Antibody variants against a hemerythrin family protein

A tryptophan marks the middle of this site, lying beside a phenylalanine on a helical face rich in aspartates. The target is a hemerythrin family protein from Acidobacteriota, possibly a single domain of it, and the binder is an antibody Fv. Every structure and binding outcome described here was computed, not measured.

Target sequence: MSIAIWSSRFETGIETIDAQHMSLFSAINGLADSFRAGSSQAQARESLAFLARYTVEHFRDEERFMREARYPYLAAHCSDHADLASRLRDFQDKEASGKVVTMDMAIFLLDWLKQHICDADMRFVAYLKE

Starting Fv: VH: QVQLQQSGPGLVKPSQTLSLTCTVAGGSISSNKVSWSWIRQPAGKGLEWIGRIPYGEFHKYNPSLKSRVTISVDTSKNQFSLRLSSVTAEDTAVYYCARRGSSLGQGWGALDVWGKGTTVTVSS VL: AIRMTQSPSSLSASVGDRVTITCQASQDIDFEVNWYQQKPGKAPKLLIYVVYKLHTGVPSRFSGSGFGTDFTFTISSLQPEDIATYYCQQYNEDPLTFGQGTKLEIK

Here is the predicted structure of the unmutated complex.
Amino acid sequence: MSIAIWSSRFETGIETIDAQHMSLFSAINGLADSFRAGSSQAQARESLAFLARYTVEHFRDEERFMREARYPYLAAHCSDHADLASRLRDFQDKEASGKVVTMDMAIFLLDWLKQHICDADMRFVAYLKE
Amino acid sequence: QVQLQQSGPGLVKPSQTLSLTCTVAGGSISSNKVSWSWIRQPAGKGLEWIGRIPYGEFHKYNPSLKSRVTISVDTSKNQFSLRLSSVTAEDTAVYYCARRGSSLGQGWGALDVWGKGTTVTVSS
Amino acid sequence: AIRMTQSPSSLSASVGDRVTITCQASQDIDFEVNWYQQKPGKAPKLLIYVVYKLHTGVPSRFSGSGFGTDFTFTISSLQPEDIATYYCQQYNEDPLTFGQGTKLEIK
């Protein structure tokens, strides 16, 4: 079952960024699906590792666009990105120490991503239209 | 622990501007981890969200109030403020300031810290 | 704006009873519901966020569940200090909206 449902309210109008956000929604749904009956913790681990890597790559692209546009709030935006990256590392460290990857992580990532797009990313979009 | 301290007049005449202030204690108003919100509650009624202002001044207002509302931040005083213009008796309510957390462990977009409220009466 | 409809508007229960309050959203809001408690003359207080997570210091007798449009708030064993009005609130889309409230009284 998909918990991350894409809609036009998440569209920034930046084609590369929108495609990456859609891929993150799909990856979150993949993580959520790994908690279905018959799935393994190995599947959840792989989904979390993919999310961690893809998120870092996505953040690099977003930050590059903002840097090229001379976005005045780039430092604050990078701080948000660094905080999530740190939290994903904590999730992976807990998994490596024997803690179980849970549905709470998928819900956390979805909630963070939706708020980040609608508040932080859309602020950058508004700056570009000035 | 973060605490919110409200101030402002409790009586405002019709057609004037309501002005309220909320001081943040025990934390920085400039945090990019939270946003600062105003909510109101008419006597015996439910809660109405007025708006919020996050770090970086990208404010969001309830469309029902948007033409009359300004939320602003004074970082030097660690304060945020509400101005509501052209008030009528329908604006009589208790006004609350509140902090909205983020998914990074501060209430996940919930209003996790509230001021005590300011009763505002709009009357001649 | 997303409407949040609470049921019931009021209820009376005895100490020790299981109390259930429901909240229905006018559209799918996935997990994006919070629950607040407001005692007379006081500001609201966050109890539950993201449907089911207890805020710090909230007793374990409080719980929440739901997904999509239908959400439930439960007090497993009512205590005298639980007399209050309870509000659900969605944060899926701006403007943030609250249910109309459920006033809980002791019989």
């Amino acid at each position: 079952m998909s918990i991350a449902i894409w809609s036009s309210r998440f569209e920034t109008g930046i084609e590369t960024i929108d495609a990456q956000h859609m891929s993150l929604f799909s990856a979150i749904n993949g993580l959520a699906d790994s908690f279905r009956a018959g799935s393994s913790q190995a599947q959840a681990r792989e989904s979390l590792a993919f999310l961690a890597r893809y998120t870092v790559e996505h953040f690099r692209d977003e930050e590059r666009f903002m840097r090229e546009a001379r976005y005045p709030y780039l430092a604050a935006h990078c701080s948000d990105h660094a905080d999530l990256a740190s939290r994903l590392r904590d999730f992976q460290d807990k998994e490596a120490s024997g803690k179980v990857v849970t549905m709470d992580m998928a819900i956390f990532l979805l909630d963070w991503l939706k708020q980040h797009i609608c508040d932080a990313d859309m602020r950058f979009v508004a700056y570009l239209k000035e | 622990q973060v605490q919110l301290q409200q101030s402002g007049p409790g009586l405002v005449k019709p057609s004037q501007t309501l002005s309220l202030t909320c001081t943040v204690a025990g934390g920085s108003i400039s945090s990019n981890k939270v946003s600062w919100s105003w909510i109101r509650q008419p006597a015996g009624k439910g809660l109405e969200w007025i708006g919020r202002i996050p770090y970086g001044e990208f404010h969001k207002y309830n469309p029902s109030l948007k033409s009359r509302v300004t939320i602003s931040v004074d970082t030097s005083k660690n304060q945020f403020s509400l101005r509501l213009s052209s008030v009528t008796a329908e604006d009589t309510a208790v006004y609350y300031c509140a902090r909205r957390g983020s998914s990074l462990g501060q209430g996940w977009g919930a209003l996790d810290v509230w001021g005590k409220g300011t009763t505002v009466t709009v009357s001649s | 704006a997303i409407r949040m409809t609470q049921s019931p508007s009021s209820l009376s229960a005895s100490v020790g009873d299981r109390v259930t309050i429901t909240c229905q959203a006018s559209q799918d809001i996935d997990f994006e519901v919070n629950w607040y408690q407001q005692k007379p003359g006081k500001a609201p207080k966050l109890l539950i966020y993201v449907v089911y997570k207890l805020h710090t210091g909230v007793p374990s007798r409080f719980s929440g569940s739901g997904f999509g449009t239908d959400f439930t708030f439960t007090i497993s064993s009512l205590q005298p200090e639980d007399i209050a009005t309870y509000y659900c609130q969605q944060y899926n889309e701006d403007p943030l909206t609250f249910g109309q409230g459920t006033k809980l009284e002791i019989k």

Numbering runs sequentially along each chain. In the starting model, the third heavy-chain loop covered target F108 and W112, while the other heavy-chain loops reached D83, D119 and R123. The light chain met the target's N-terminal stretch and the helix from D104 to K114.

1. The variant with heavy-chain F58→Y, heavy-chain W108→S and light-chain D94→E was predicted to bind less well than the starting design. The tyrosine kept target R123 and added A126, while the glutamate made no lasting contact. Serine gave up the tryptophan's cover of target I107 and F108, and heavy-chain K60 lost target C118 and D119. Either loss could have contributed.

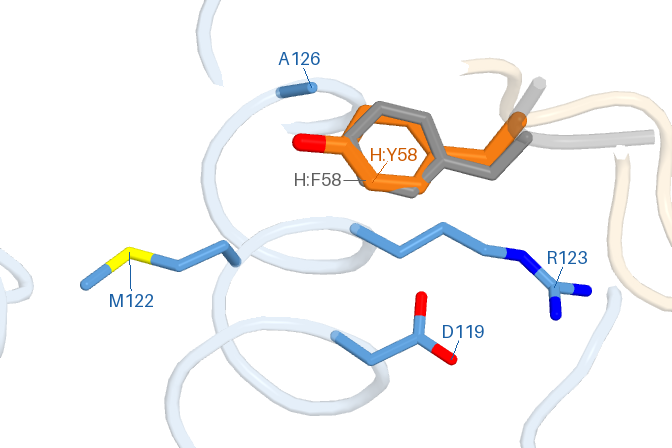
Heavy-chain F58→Y near target D119, M122, R123 and A126, with the old side chain gray, the new one orange and target residues blue. Dashes in these pictures mark polar contacts in a single prediction; the text follows the consensus of the predictions, so the two can differ.

2. Light-chain F31→W with light-chain V50→I was expected to weaken binding greatly. The phenylalanine had rested against target I3 and I107, and the valine had grazed I107. Both replacements were larger, so crowding is plausible, but the variant had no reliable placement in which to check.

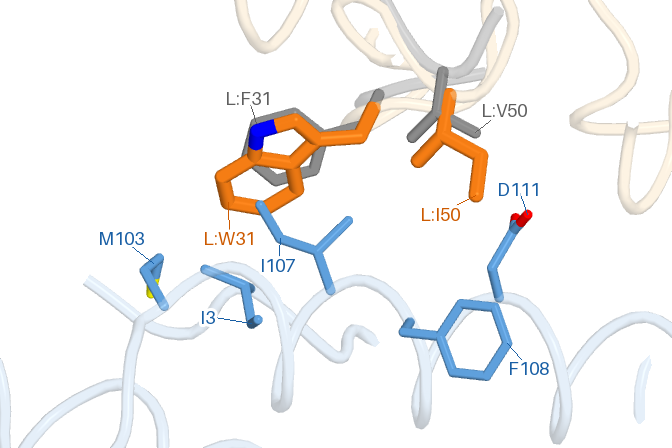
Light-chain F31→W and V50→I near target I3, M103, I107, F108 and D111.

3. For heavy-chain G105→N with light-chain Y52→I, predicted affinity fell sharply, and the binding geometry became uncertain. The tyrosine had hydrogen-bonded to target D104 while lying against I107, and isoleucine has neither its hydroxyl nor its ring. Replacing the glycine, near target R87, may also have strained the loop.

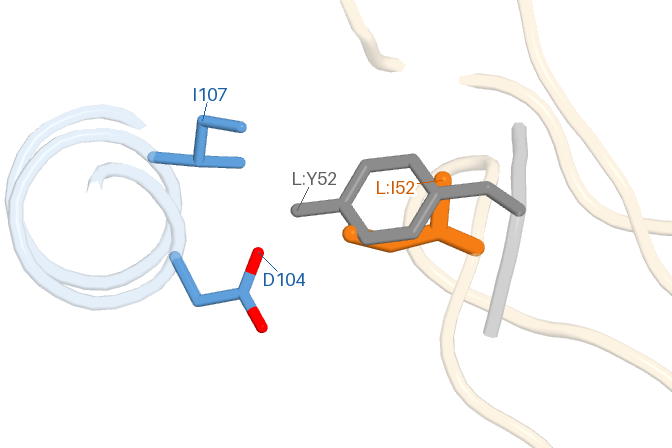
Light-chain Y52→I near target D104 and I107.

4. The predicted effect of heavy-chain S102→N and light-chain F31→W was a large reduction in binding, with no dependable placement. The serine had only brushed target Q115. Its recurrence made the tryptophan suspect, as possibly too bulky beside target I3 and I107, though it was never tried alone.

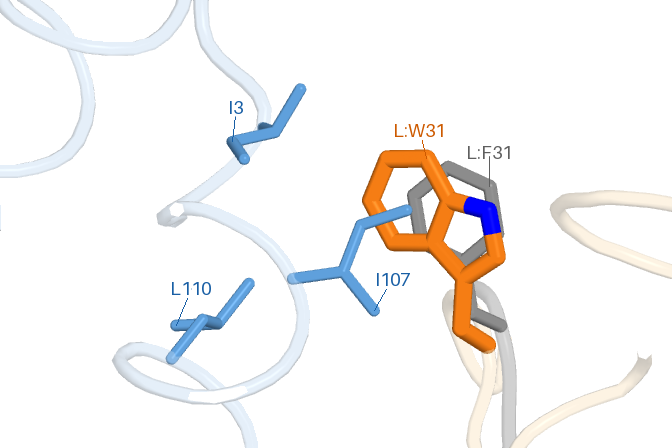
Light-chain F31→W near target I3, I107 and L110.

5. Heavy-chain F58→Y, light-chain D30→S and light-chain Y91→H together were expected to weaken binding substantially. The new tyrosine touched target D119 as well as R123. Serine reached target I3 but surrendered the salt bridge to K114, and histidine lost the hydrogen bond to target D111. The new contacts apparently could not repay those polar losses.

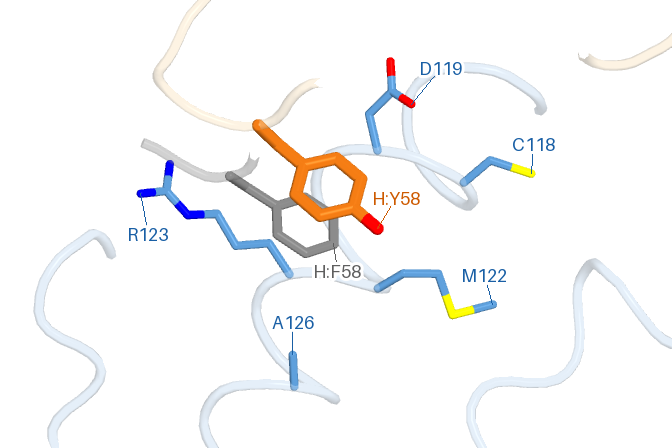
Heavy-chain F58→Y near target C118, D119, M122, R123 and A126.

6. With heavy-chain F58→H, S103→G and L104→Y, computed affinity dropped steeply. The phenylalanine had lain against target R123, the serine had hydrogen-bonded to D111, W112 and Q115, and the leucine had covered F108 and W112. No trustworthy complex emerged to show which change mattered.

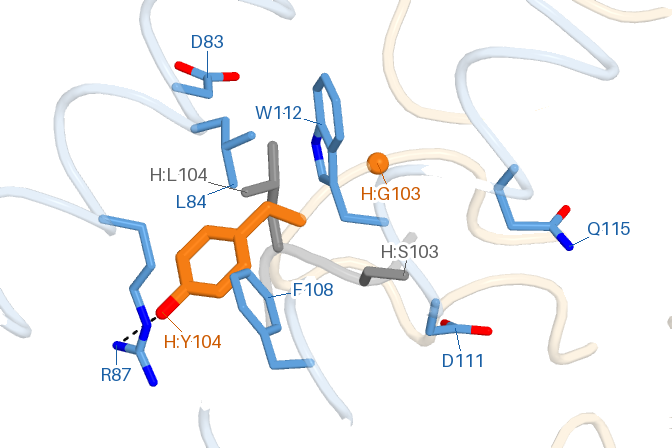
Heavy-chain L104→Y and S103→G near target D83, L84, R87, F108, D111, W112 and Q115.

7. The modelled effect of heavy-chain F58→D, heavy-chain K60→N and light-chain F31→N was a major loss of binding, and the Fv could not be placed with confidence. Two aromatic rings had given way to small polar groups. The lysine's salt bridge partner, target D119, would also have been left without that charge and near a new aspartate.

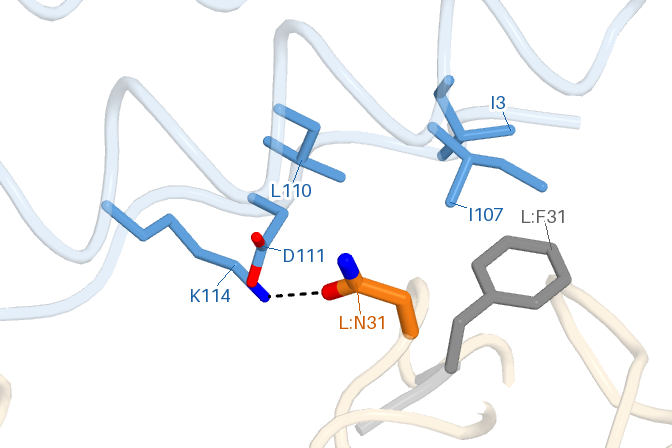
Light-chain F31→N near target I3, I107, L110, D111 and K114.

8. Heavy-chain F58→W with L104→F was expected to improve binding, and became the running best. The tryptophan spread from target R123 onto D119 and M122. The phenylalanine kept the leucine's contacts with target D83, F108 and W112 and added L84 and R87. Both rings probably buried more surface, although their separate shares are unknown. Heavy-chain R100 also gained a hydrogen bond to target Q115.

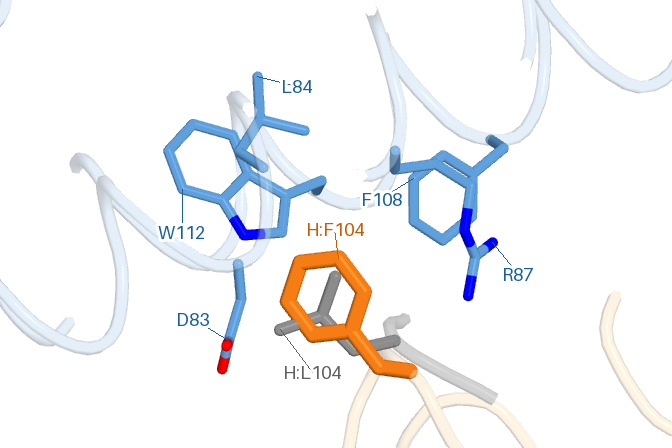
Heavy-chain L104→F near target D83, L84, R87, F108 and W112.

9. For heavy-chain G56→K, light-chain F31→Y and light-chain K53→R, predicted affinity fell far below the running best. The new lysine found no stable partner, tyrosine retained target I3 and I107, and arginine kept the salt bridge to D104. Heavy-chain contacts with target S79, Q115 and M122 slipped away, but these hardly explain so large a drop.

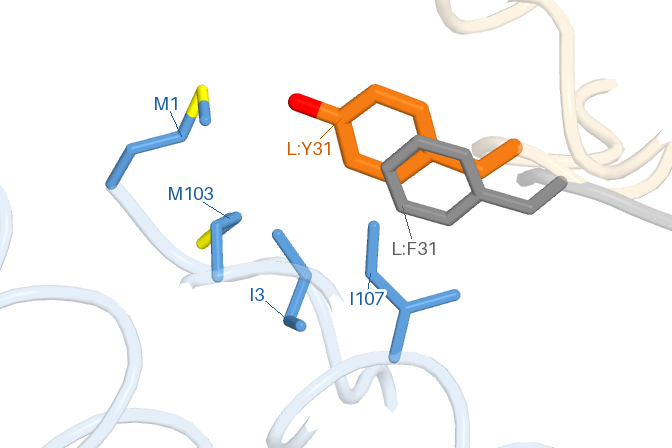
Light-chain F31→Y near target M1, I3, M103 and I107.

10. Heavy-chain R100→N, heavy-chain W108→R and light-chain Y52→F were predicted to cause a large reduction in binding, with no credible geometry for the complex. The changes shortened the side chain that had reached target Q115, put a charge where tryptophan had covered I107 and F108, and removed the hydroxyl bonded to D104. Any could have been costly.

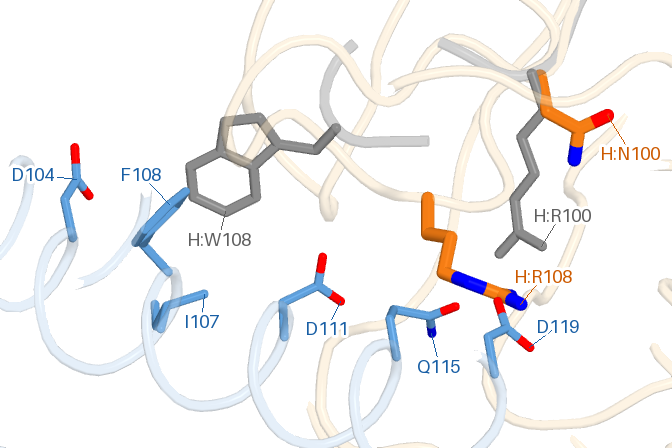
Heavy-chain W108→R and R100→N, laid onto the earlier design's pose, near target D104, I107, F108, D111, Q115 and D119.

11. Heavy-chain Y55→E with light-chain D30→L was expected to weaken binding markedly. The tyrosine had rested on target A76. Glutamate made a backbone hydrogen bond to R123 but brought its charge close to target D80, a likely repulsion. Leucine, like the serine before it, traded the salt bridge with target K114 for contact with I3.

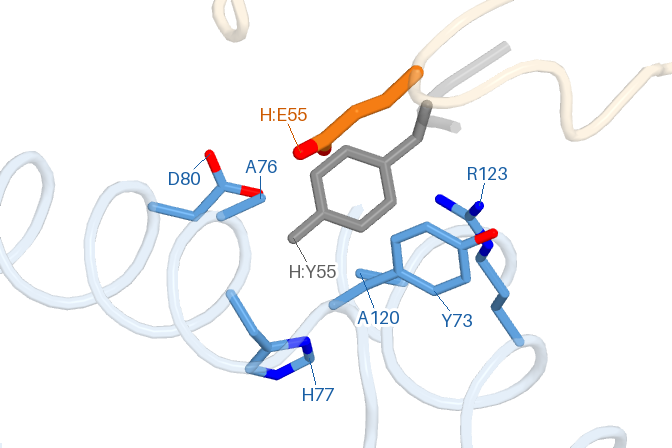
Heavy-chain Y55→E near target Y73, A76, D80 and R123.

12. For heavy-chain K33→N, heavy-chain P54→Y and light-chain Y52→P, modelled affinity fell heavily and no convincing placement was found. Asparagine could not replace the lysine's salt bridge to target D83, nor proline the tyrosine's bond to D104. Heavy-chain P54 had made no lasting contact, so the effect of a ring there was unclear.

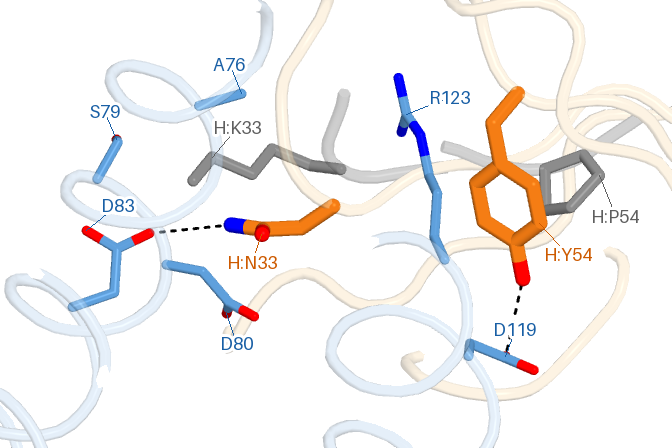
Heavy-chain K33→N and P54→Y near target A76, S79, D80, D83, D119 and R123.

13. The computed effect of heavy-chain N32→H and E57→D was an improvement, and both were carried forward. In the running best, the asparagine had merely leaned on target A76. Histidine kept that contact and hydrogen-bonded to the A76 backbone and D80, restoring bonds seen in the starting model. The aspartate only grazed target Y73, so histidine seems the likelier contributor.

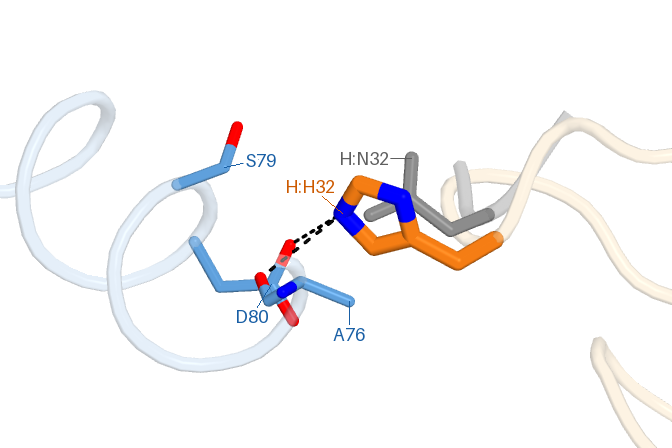
Heavy-chain N32→H near target A76, S79 and D80.

14. Heavy-chain K60→M with F104→L was expected to weaken binding considerably. Methionine, long but uncharged, lost the salt bridge to target D119 and the hydrogen bond to the C118 backbone. Leucine kept most of the ring's contacts, apart from its packing against target R87. That points toward the missing lysine, without isolating it.

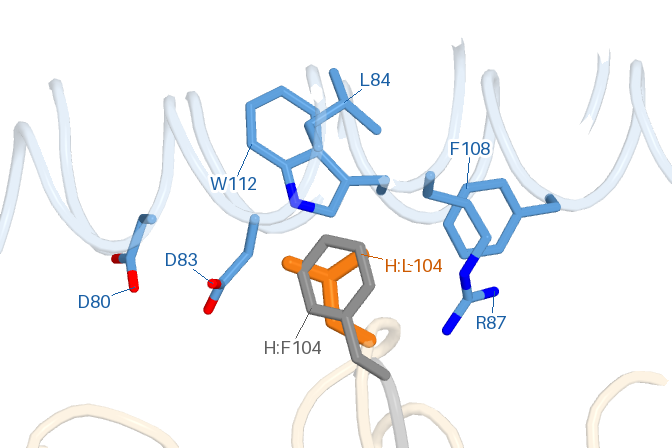
Heavy-chain F104→L near target D80, D83, L84, R87, F108 and W112.

15. With heavy-chain P54→L, heavy-chain R100→K and light-chain E32→S, predicted affinity rose, giving a new running best. Leucine made a fresh contact with target D119, and lysine preserved the bond to Q115. The glutamate had paired with target K114, but uncomfortably close to D111. Serine still hydrogen-bonded to K114 without that like charge, plausibly part of the gain.

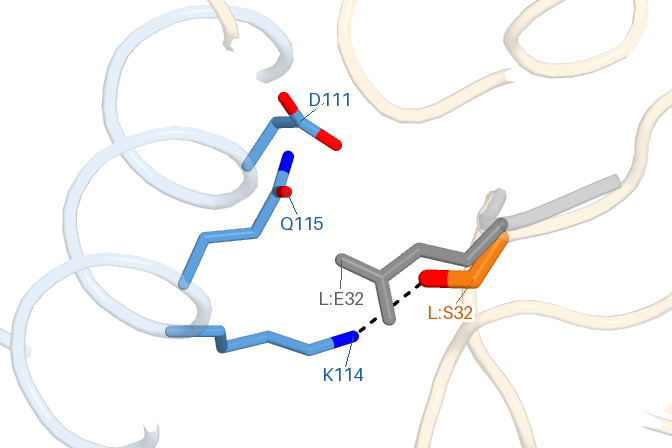
Light-chain E32→S near target D111, K114 and Q115.

16. The predicted effect of heavy-chain S103→V and light-chain D28→L was about neutral, and neither was kept. Valine exchanged the serine's hydrogen bonds for nonpolar contact with target F108, W112 and Q115, perhaps an even trade. Leucine, like the aspartate, scarcely reached target I5.

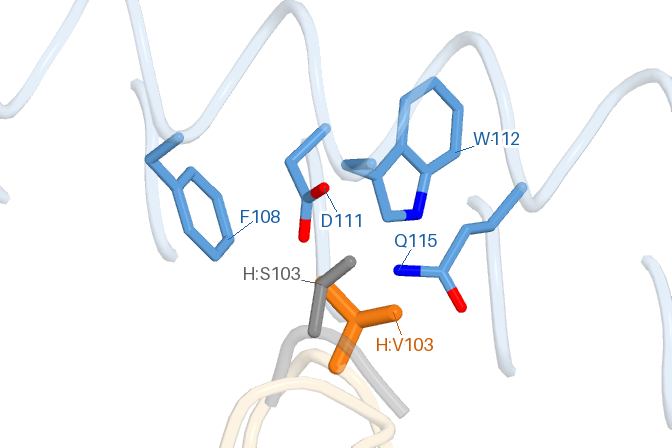
Heavy-chain S103→V near target F108, D111, W112 and Q115.

17. Heavy-chain K33→R with S103→G was expected to leave binding much as it was, so the running best stood. Arginine kept the salt bridges to target D80 and D83 and added a hydrogen bond to S79. Glycine shed the serine's bonds, which again looked dispensable, unless the arginine was compensating.

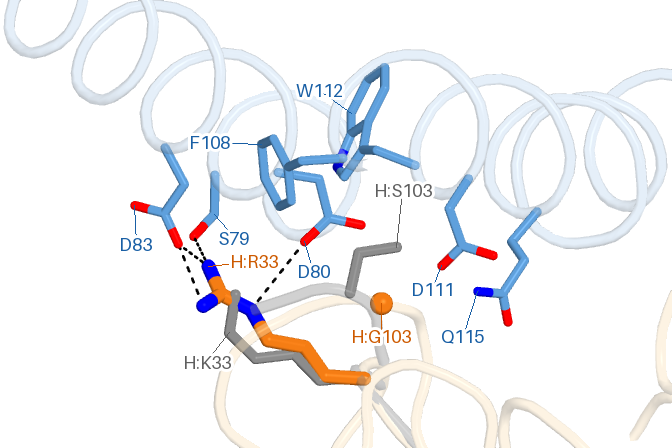
Heavy-chain K33→R and S103→G near target S79, D80, D83, F108, D111, W112 and Q115.

The best design overall was variant 15, predicted to bind far better than the start, with a confidently modelled interface. It carried heavy-chain N32→H, P54→L, E57→D, F58→W, R100→K and L104→F, plus light-chain E32→S.

Final Fv: VH: QVQLQQSGPGLVKPSQTLSLTCTVAGGSISSHKVSWSWIRQPAGKGLEWIGRILYGDWHKYNPSLKSRVTISVDTSKNQFSLRLSSVTAEDTAVYYCARKGSSFGQGWGALDVWGKGTTVTVSS VL: AIRMTQSPSSLSASVGDRVTITCQASQDIDFSVNWYQQKPGKAPKLLIYVVYKLHTGVPSRFSGSGFGTDFTFTISSLQPEDIATYYCQQYNEDPLTFGQGTKLEIK

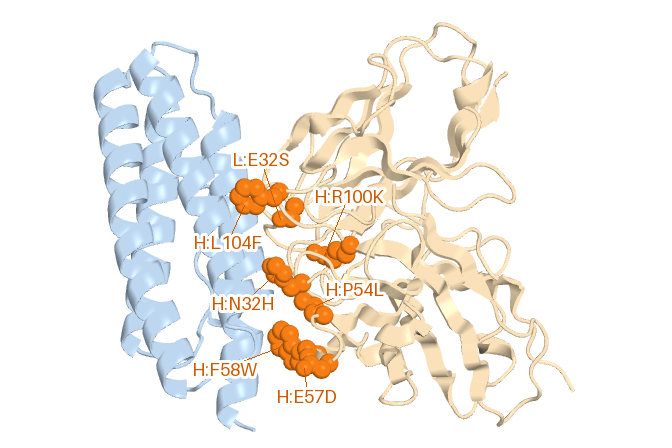
The whole final complex, with the target pale blue, the binder pale orange and side chains that differ from the start as orange spheres.

The predictions favor aromatic cover for this target's nonpolar patches, though every preference here is inferred from changes made in groups. Heavy-chain F104 and W108 covered the region of target I107, F108 and W112, and heavy-chain W58 lay across target M122 and R123. Light-chain F31 and Y52 flanked target I107, and every variant replacing either was predicted to bind far worse.

Around those rings, the models favor positive charges and hydrogen-bond donors facing the target's aspartates. These were heavy-chain H32 and a lysine or arginine at position 33 for target D80 and D83, heavy-chain R52 and K60 for target D119, light-chain Y52 and K53 for target D104, and light-chain Y91 for target D111. Target K114 was well served by light-chain D30 with a neutral serine at light-chain position 32, while heavy-chain position 103 tolerated several small residues. The predictions argue against shrinking the central rings, stripping the charge from heavy-chain K60 or light-chain D30, and placing carboxylates beside target D80 or D111.